The target was a cyanobacterial protein of the I42 protease inhibitor family, or possibly one domain of it. Its site combined a threonine-rich turn, a strand bearing a tyrosine, and a loop bearing a tryptophan. The binder was a nanobody, numbered here sequentially rather than by an antibody scheme.

Target sequence: MSEITLTQADNGRTIDIWVGDRLDVNLRENPTTGFQWGIDQNNDEVLRVEGAEYISPTTSPIGGAGQRTFTFIGQQSGTAELRLKLWREWQGESSVVERFTVTIQVHD

Starting nanobody: QVQLVESGGALVQPGGSLRLSCAASGFTEPISVVRWYRQAPGKEREWVAGMDVVDGTTSYEDSVKGRFTISRDDARNTVYLQMNSLKPEDTAVYYCNVETSRQYWGQGTQVTVSS

Computed backbone of the complex, before any changes:
């Protein structure tokens, strides 16, 4: 089991992982403004969501920035196009201000 | 069970002040972020203010900066919105929002600013 960590700098990449690997996606977020990262698209059969937690700036791995950390597990071989968006959910799609997209190839 | 109960909404004259309260109870997970929203008649709900409970960082919508203050009393598990220099444009139902691993909403409290 390996742990892979992605940030905004990995937007647009294709990432190879194995079944059982942990994938963390760490994205800058200031949720005090009502904006939060959400999952727009994922293949749940291939890449399983385990959690999405906010980490305050004082404890953030990104170093002084607040972040939303999504945790995934490679569940079965295949390809997942993972799309995340930064938005105010109650205001709908027109509120999206940033997107994050990666292609995850899971191998067995 | 989780409950959020807003109070403090009232009818006030322009230039007046109100303090809204949001009493939080029944949480079994740490609260990470608290926010206030408002919705005026015929308009979309809009964000007003937010606070990161861990580091105390606050944010305000531009039209309320310098007039509104979000705060929290940890001992009473209560979130406040102090509203000063109220304007007719501030008339709305005000909603409390609390985040843990999930988001929770209060029922809202009506603020009316009218001469």
């Amino acid at each position: 089991m390996s742990e892979i960590t992605l940030t905004q700098a990995d937007n647009g990449r294709t990432i190879d992982i194995w079944v059982g690997d942990r994938l963390d996606v760490n994205l800058r977020e200031n949720p005090t403004t009502g904006f939060q990262w959400g999952i727009d698209q994922n293949n749940d059969e291939v890449l399983r969501v385990e959690g999405a937690e906010y980490i305050s700036p004082t404890t953030s791995p990104i170093g002084g920035a607040g972040q939303r950390t999504f945790t995934f597990i490679g569940q079965q071989s295949g390809t997942a196009e993972l799309r995340l968006k930064l938005w105010r959910e109650w205001q709908g799609e027109s509120s999206v201000v940033e997107r994050f997209t990666v292609t995850i190839q899971v191998h067995d | 069970q989780v409950q959020l109960v807003e109070s403090g909404g009232a009818l006030v004259q322009p230039g007046g002040s109100l303090r809204l309260s949001c009493a939080a109870s029944g949480f079994t997970e740490p609260i990470s972020v608290v926010r206030w929203y408002r919705q005026a008649p015929g308009k979309e709900r809009e964000w007003v203010a937010g606070m990161d409970v861990v580091d105390g960082t606050t944010s305000y919508e531009d039209s309320v900066k310098g007039r509104f203050t979000i705060s929290r009393d940890d001992a009473r598990n209560t979130v406040y919105l102090q509203m000063n220099s109220l304007k007719p444009e501030d008339t709305a139902v005000y909603y409390c929002n609390v985040e843990t691993s999930r988001q929770y909403w209060g029922q809202g409290t009506q603020v009316t600013v009218s001469s």

All structures and binding effects described here were computed, and none was tested experimentally.

At the start, the nanobody's Arg35 and Trp47 hydrogen-bonded to the backbone of target Pro31 and Thr32, respectively. Framework residues Tyr37, Arg45 and Trp105 lay against target Trp90, while CDR2 met target Tyr54, Ser56 and Thr58. Each trial mutated the best nanobody so far, called the template, which was replaced only when a variant outperformed it.

Trial 1 changed serine 59 to glutamine, glutamate 99 to glutamine and glutamine 103 to tyrosine. These residues had made, respectively, a hydrogen bond to target Thr32, a salt bridge to target Arg68 and a hydrogen bond to target Gln36. The variant scored far below the template. It could not be placed reliably on the target, perhaps because several polar contacts were disturbed together.

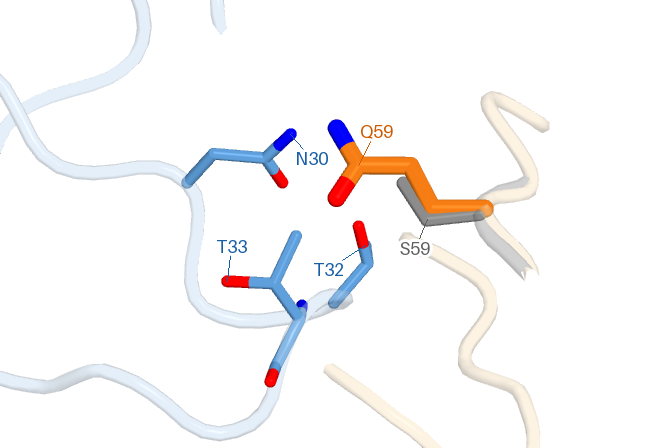
Serine 59 to glutamine, overlaid on the template's pose near target Thr32 and Thr33, with old side chains gray, new ones orange and target residues blue. Dashes in these pictures mark polar contacts in a single prediction; only those that persist from model to model count as bonds in the text.

Trial 2 took serine 32 to glutamine, arginine 35 to serine and glycine 50 to methionine. Ser32 had grazed target Tyr54, Arg35 had bonded to target Pro31, and Gly50 had brushed target Thr32. Predicted binding was much weaker, with no dependable pose. Serine was probably too short to replace arginine's backbone bond.

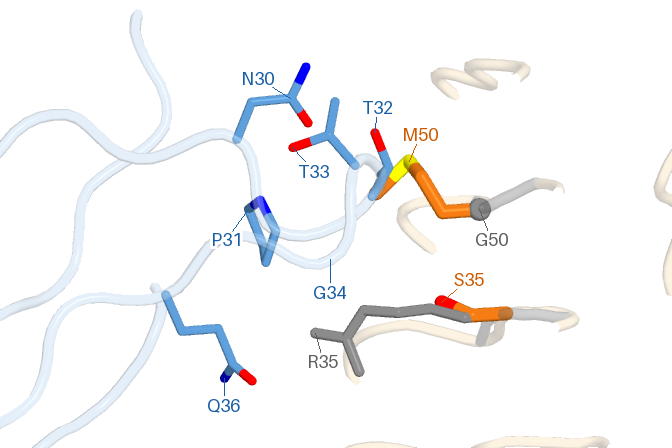
Arginine 35 to serine and glycine 50 to methionine, overlaid on the template's pose near target Pro31 and Thr32.

In trial 3, isoleucine 31 went to phenylalanine, aspartate 55 to phenylalanine and glutamine 103 to glutamate. Ile31 had no steady partner, Asp55 had rested on target Thr58, and Gln103 had bonded to target Gln36. The predicted effect was strongly negative. The binding position became uncertain, leaving no contacts to explain the loss.

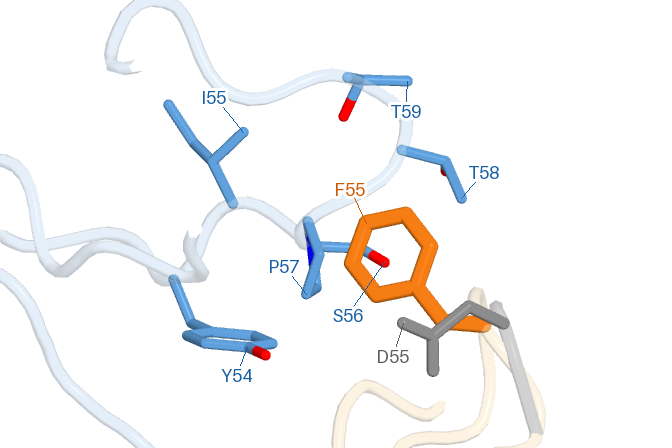
Aspartate 55 to phenylalanine, overlaid on the template's pose near target Ser56 and Thr58.

Trial 4 changed serine 32 to tyrosine, glycine 50 to phenylalanine and aspartate 55 to asparagine, at positions beside target Tyr54, Thr32 and Thr58, respectively. It underperformed badly in silico and found no settled pose. Glycine has no side chain, so a ring there may have lacked room.

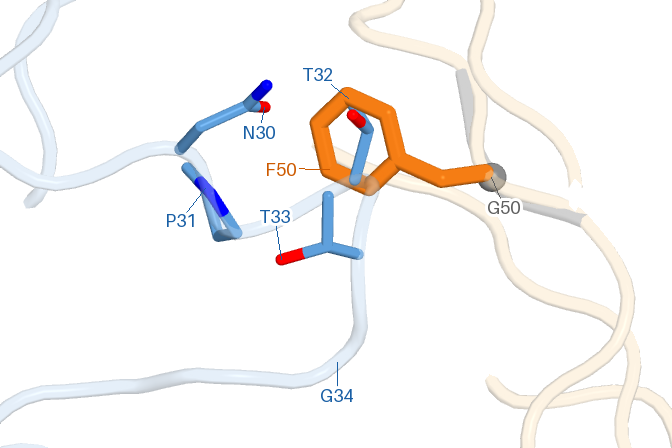
Glycine 50 to phenylalanine, overlaid on the template's pose near target Pro31, Thr32 and Thr33.

Trial 5 stayed within CDR2: glycine 50 to histidine, valine 54 to methionine and threonine 57 to glycine. Gly50 and Thr57 had skimmed target Thr32, and Val54 had leaned on target Ser56. The variant scored well below the template, and its placement was unreliable. Histidine may have crowded the interface, or the new glycine loosened the loop.

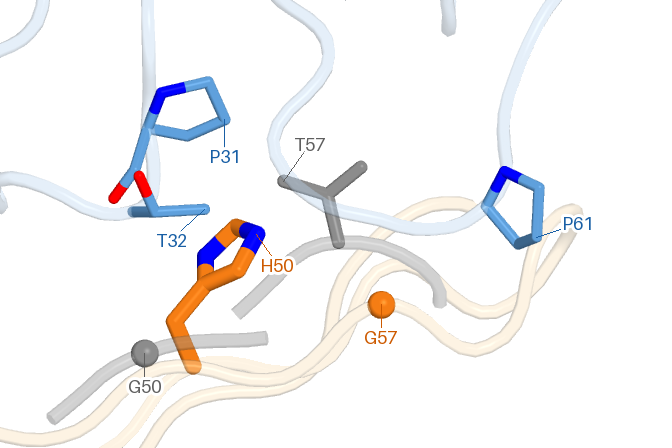
Glycine 50 to histidine and threonine 57 to glycine, with target Pro31, Thr32 and Pro61.

Trial 6 changed glutamate 99 to aspartate and arginine 102 to lysine in CDR3. Glu99 had paired with target Arg68, while Arg102 had no lasting contact. Predicted binding was weaker, and the pose doubtful. Both charges were preserved, but the shorter aspartate may have reached its partner less well.

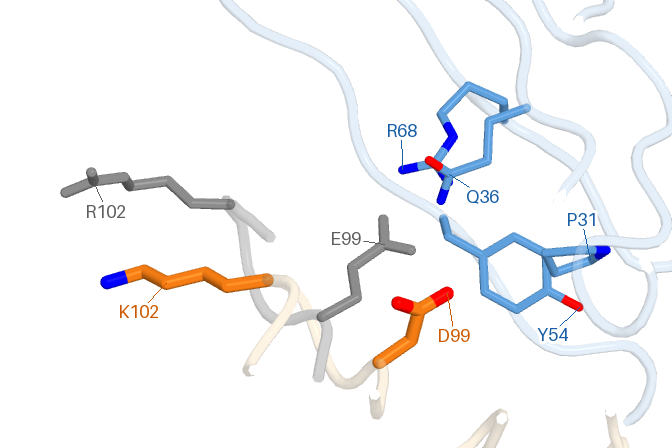
Glutamate 99 to aspartate and arginine 102 to lysine, with target Pro31, Tyr54 and Arg68.

Trial 7 took valine 33 to alanine and valine 54 to glutamate. Val33 had nestled against target Pro31 and Tyr54, and Val54 against target Ser56. The predicted effect was large and negative, and no convincing complex emerged. Trimming one valine and charging the other plausibly cost nonpolar contact.

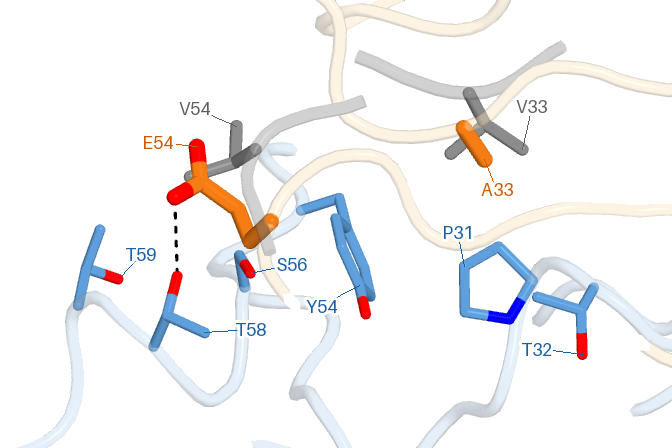
Valine 33 to alanine and valine 54 to glutamate, with target Pro31, Tyr54 and Ser56.

Trial 8 changed aspartate 52 to threonine, aspartate 55 to serine and glutamate 99 to proline. Asp52 had hydrogen-bonded to target Tyr54 and Ser56, Asp55 had touched target Thr58, and Glu99 had held target Arg68. The variant scored far lower and had no trustworthy pose. Besides the loss of these acidic groups, proline may have distorted the strand entering CDR3.

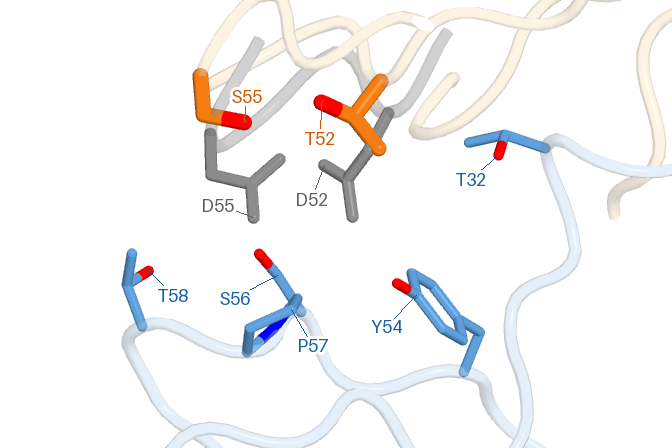
Aspartate 52 to threonine and aspartate 55 to serine, overlaid on the template's pose near target Tyr54, Ser56 and Thr58.

In trial 9, methionine 51 went to tyrosine and valine 54 to glutamine. Met51 had only brushed target Thr32, whereas Val54 had lain against target Ser56. This pair underperformed in silico. With the pose unresolved, the cause remained unclear.

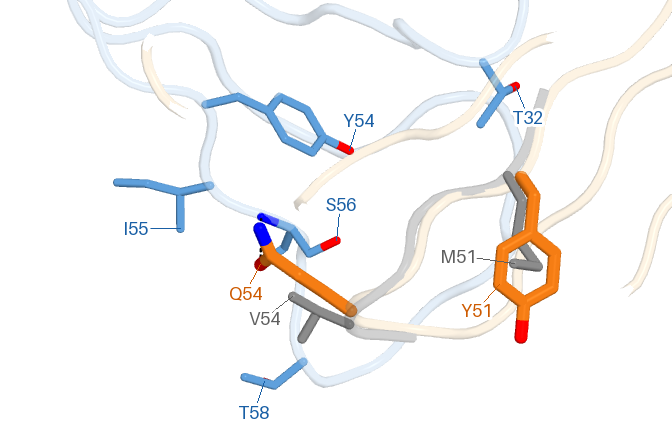
Methionine 51 to tyrosine and valine 54 to glutamine, with target Thr32, Tyr54 and Ser56.

Trial 10 changed glycine 50 to glutamate and threonine 57 to asparagine, both at the edge of target Thr32, and glutamate 99 to arginine, opposite target Arg68. Predicted binding weakened sharply, without a stable placement. Turning a salt bridge into a pair of positive charges was one likely cost.

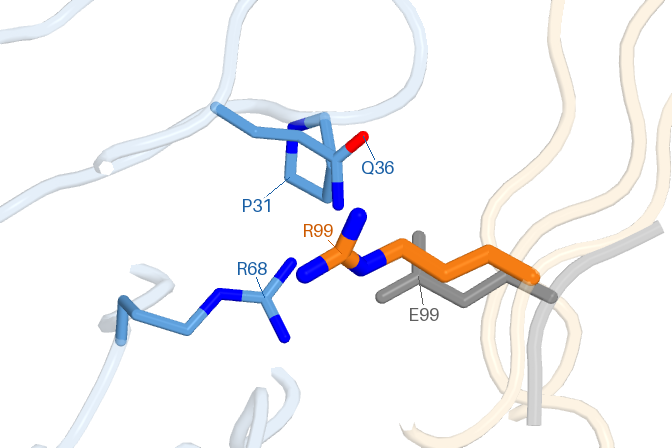
Glutamate 99 to arginine, overlaid on the template's pose near target Pro31, Gln36 and Arg68.

Trial 11 took glycine 50 to lysine, aspartate 52 to leucine and threonine 57 to serine. Gly50 and Thr57 had grazed target Thr32, and Asp52 had bonded to target Tyr54 and Ser56. The variant fell far below the template and docked ambiguously. Leucine cannot make aspartate's hydrogen bonds, and lysine may have been too bulky.

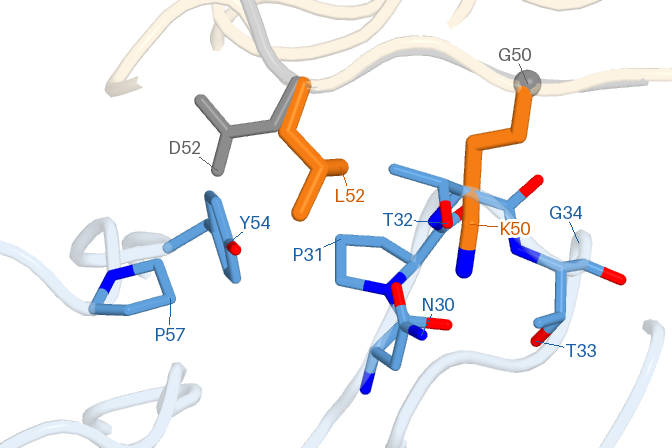
Glycine 50 to lysine and aspartate 52 to leucine, overlaid on the template's pose near target Thr32 and Tyr54.

Trial 12 changed valine 33 to isoleucine, glycine 50 to asparagine and aspartate 55 to leucine. Val33 had met target Pro31 and Tyr54, Gly50 had skimmed target Thr32, and Asp55 had touched target Thr58. The predicted effect was heavily negative, and the pose uncertain. Even modest added bulk may have fitted poorly around target Pro31 and Thr32.

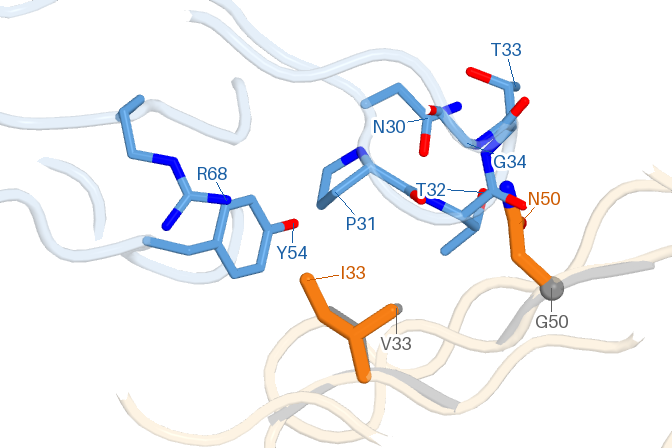
Valine 33 to isoleucine and glycine 50 to asparagine, overlaid on the template's pose near target Pro31, Thr32 and Tyr54.

Trial 13 combined aspartate 55 to phenylalanine, beside target Thr58, with glutamine 103 to glutamate, beside target Gln36. It underperformed by a wide margin in silico, again without a credible pose. These mutations were therefore unfavorable even without trial 3's change at position 31, though their separate effects were unknown.

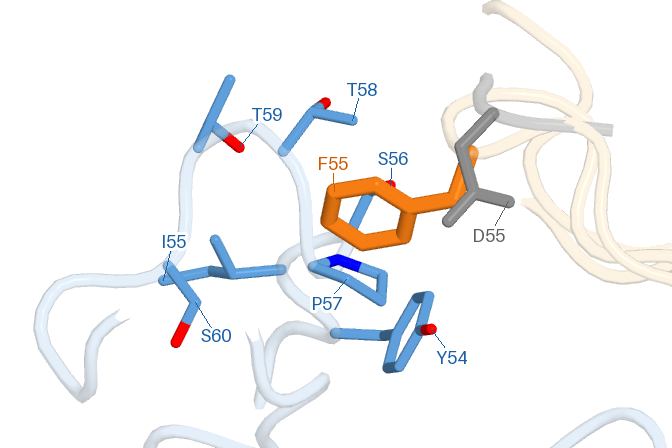
Aspartate 55 to phenylalanine, overlaid on the template's pose near target Pro57, Thr58 and Thr59.

Trial 14 changed serine 59 to proline, glutamate 99 to leucine and glutamine 103 to glutamate. The old residues had made polar contacts with target Thr32, Arg68 and Gln36, respectively. The variant scored above the template and replaced it.

Pro59 rested on target Thr32 and Thr33, Leu99 lay against target Pro31 and Tyr54, and Glu103 only grazed target Gln36. Nanobody Ser32 now pressed on target Tyr54, and Ser101 formed a backbone-to-backbone hydrogen bond with it. Meanwhile Val33 lost contact with that tyrosine, and Asp52 lost its bonds to target Tyr54 and Ser56. Covering the proline and tyrosine rings with leucine plausibly outweighed the lost salt bridge, although no mutation was isolated. Glu103, also present in trials 3 and 13, evidently did not doom a design by itself.

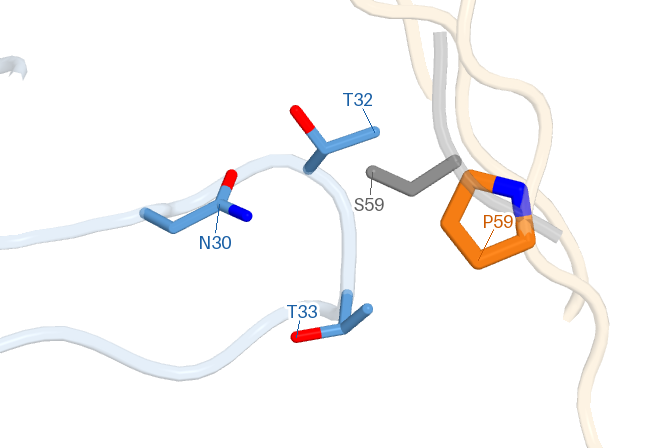
Serine 59 to proline, with target Asn30, Thr32 and Thr33.

Trial 15 took arginine 102 to lysine and glutamate 103 to asparagine. Arg102 had no steady partner, and Glu103 had been in faint contact with target Gln36. Predicted binding was stronger, so both mutations entered the template.

Asn103 hydrogen-bonded to target Gln36, while Lys102 remained unengaged. In the framework, Glu44 met target Gln91, Trp47 made a backbone hydrogen bond with it, and Trp105 settled against target Trp90. An amide can both donate and accept hydrogen bonds, which may have suited the target's glutamine, though the framework contacts could also have contributed.

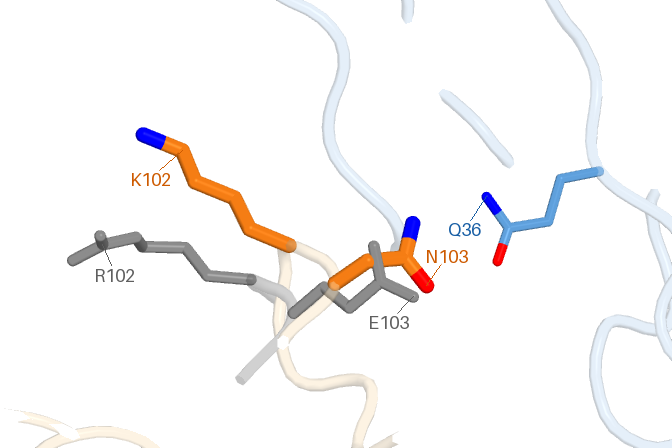
Arginine 102 to lysine and glutamate 103 to asparagine, with target Gln36.

Trial 16 changed serine 32 to alanine, proline 59 to isoleucine and leucine 99 to isoleucine. Ser32 had touched target Tyr54, Pro59 target Thr32 and Thr33, and Leu99 target Pro31 and Tyr54. The predicted effect was positive, and this variant became the template.

Ala32 and Ile99 kept their predecessors' partners, while Ile59 contacted only target Thr32. Nanobody Glu44 shifted from target Gln91 to Trp90, and Trp47 stopped packing against target Thr32. These contacts did not clearly explain the gain. Alanine may have suited the tyrosine ring better, and isoleucine's preference for strands may have steadied the nanobody.

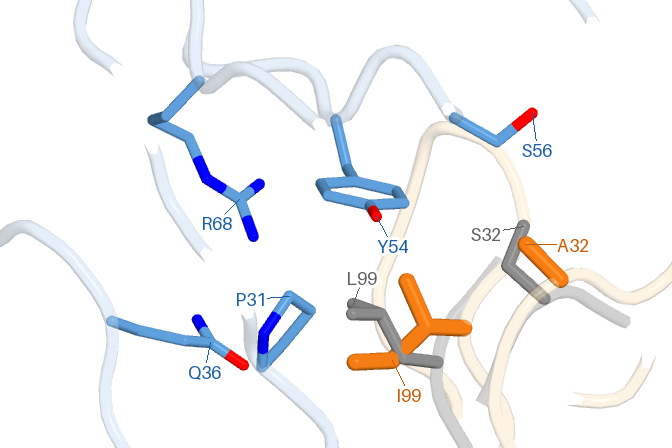
Serine 32 to alanine and leucine 99 to isoleucine, with target Pro31, Tyr54 and Arg68.

Trial 17 changed valine 33 to aspartate, valine 54 to tyrosine and threonine 100 to valine. In this template, Val33 lay against target Pro31 and Thr32, Val54 against target Thr58, and Thr100 brushed target Tyr54. The variant scored far below the template and could not be placed reliably. Burying a charge beside the target's proline was a plausible penalty.

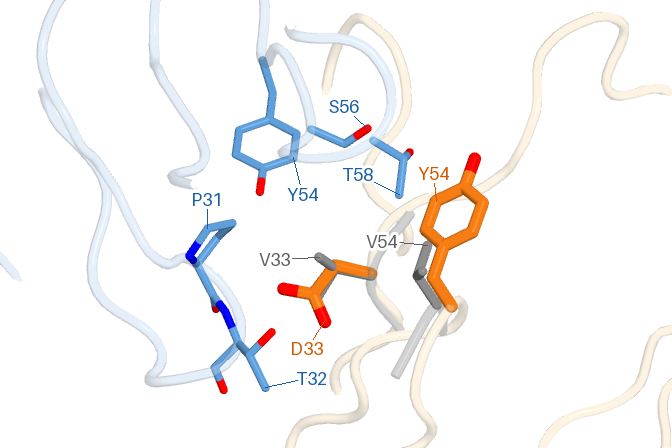
Valine 33 to aspartate and valine 54 to tyrosine, overlaid on the template's pose near target Pro31, Thr32 and Thr58.

The best design overall came from trial 16 and carried Ala32, Ile59, Ile99, Lys102 and Asn103. Its predicted binding was much stronger than the starting design's, although the modeled interface was only moderately certain.

Final nanobody: QVQLVESGGALVQPGGSLRLSCAASGFTEPIAVVRWYRQAPGKEREWVAGMDVVDGTTIYEDSVKGRFTISRDDARNTVYLQMNSLKPEDTAVYYCNVITSKNYWGQGTQVTVSS

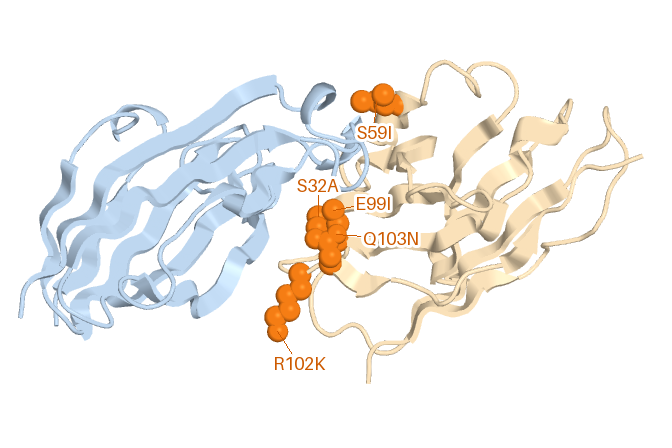
The final complex, with the target pale blue, the nanobody pale orange and side chains that differ from the start as orange spheres.

The predictions favored nonpolar cover for target Pro31, Thr32 and Tyr54, supplied by small Ala32 and branched Val33, Ile59 and Ile99. Hydrogen bonds to the target's backbone complemented this: Arg35 to Pro31, Trp47 to Thr32 and Gln91, and Ser101 to Tyr54. Target Trp90 drew on the aromatic rings and long side chains of framework Tyr37, Glu44, Arg45 and Trp105. Target Gln36 took a polar partner, ultimately Arg35, as the Asn103 bond was no longer evident in the final model. The salt bridge to target Arg68 was dispensable.

The predictions disfavored variants that added a side chain at nanobody position 50, replaced Val33, Arg35, Asp52, Val54 or Asp55, or put glutamine, aspartate, proline or arginine at position 99. Those mutations always came with others, so they were cautions rather than individual verdicts. Overall, the models favored compact hydrophobic side chains around the target's proline and tyrosine, with the backbone hydrogen bonds and the framework contacts around its tryptophan preserved.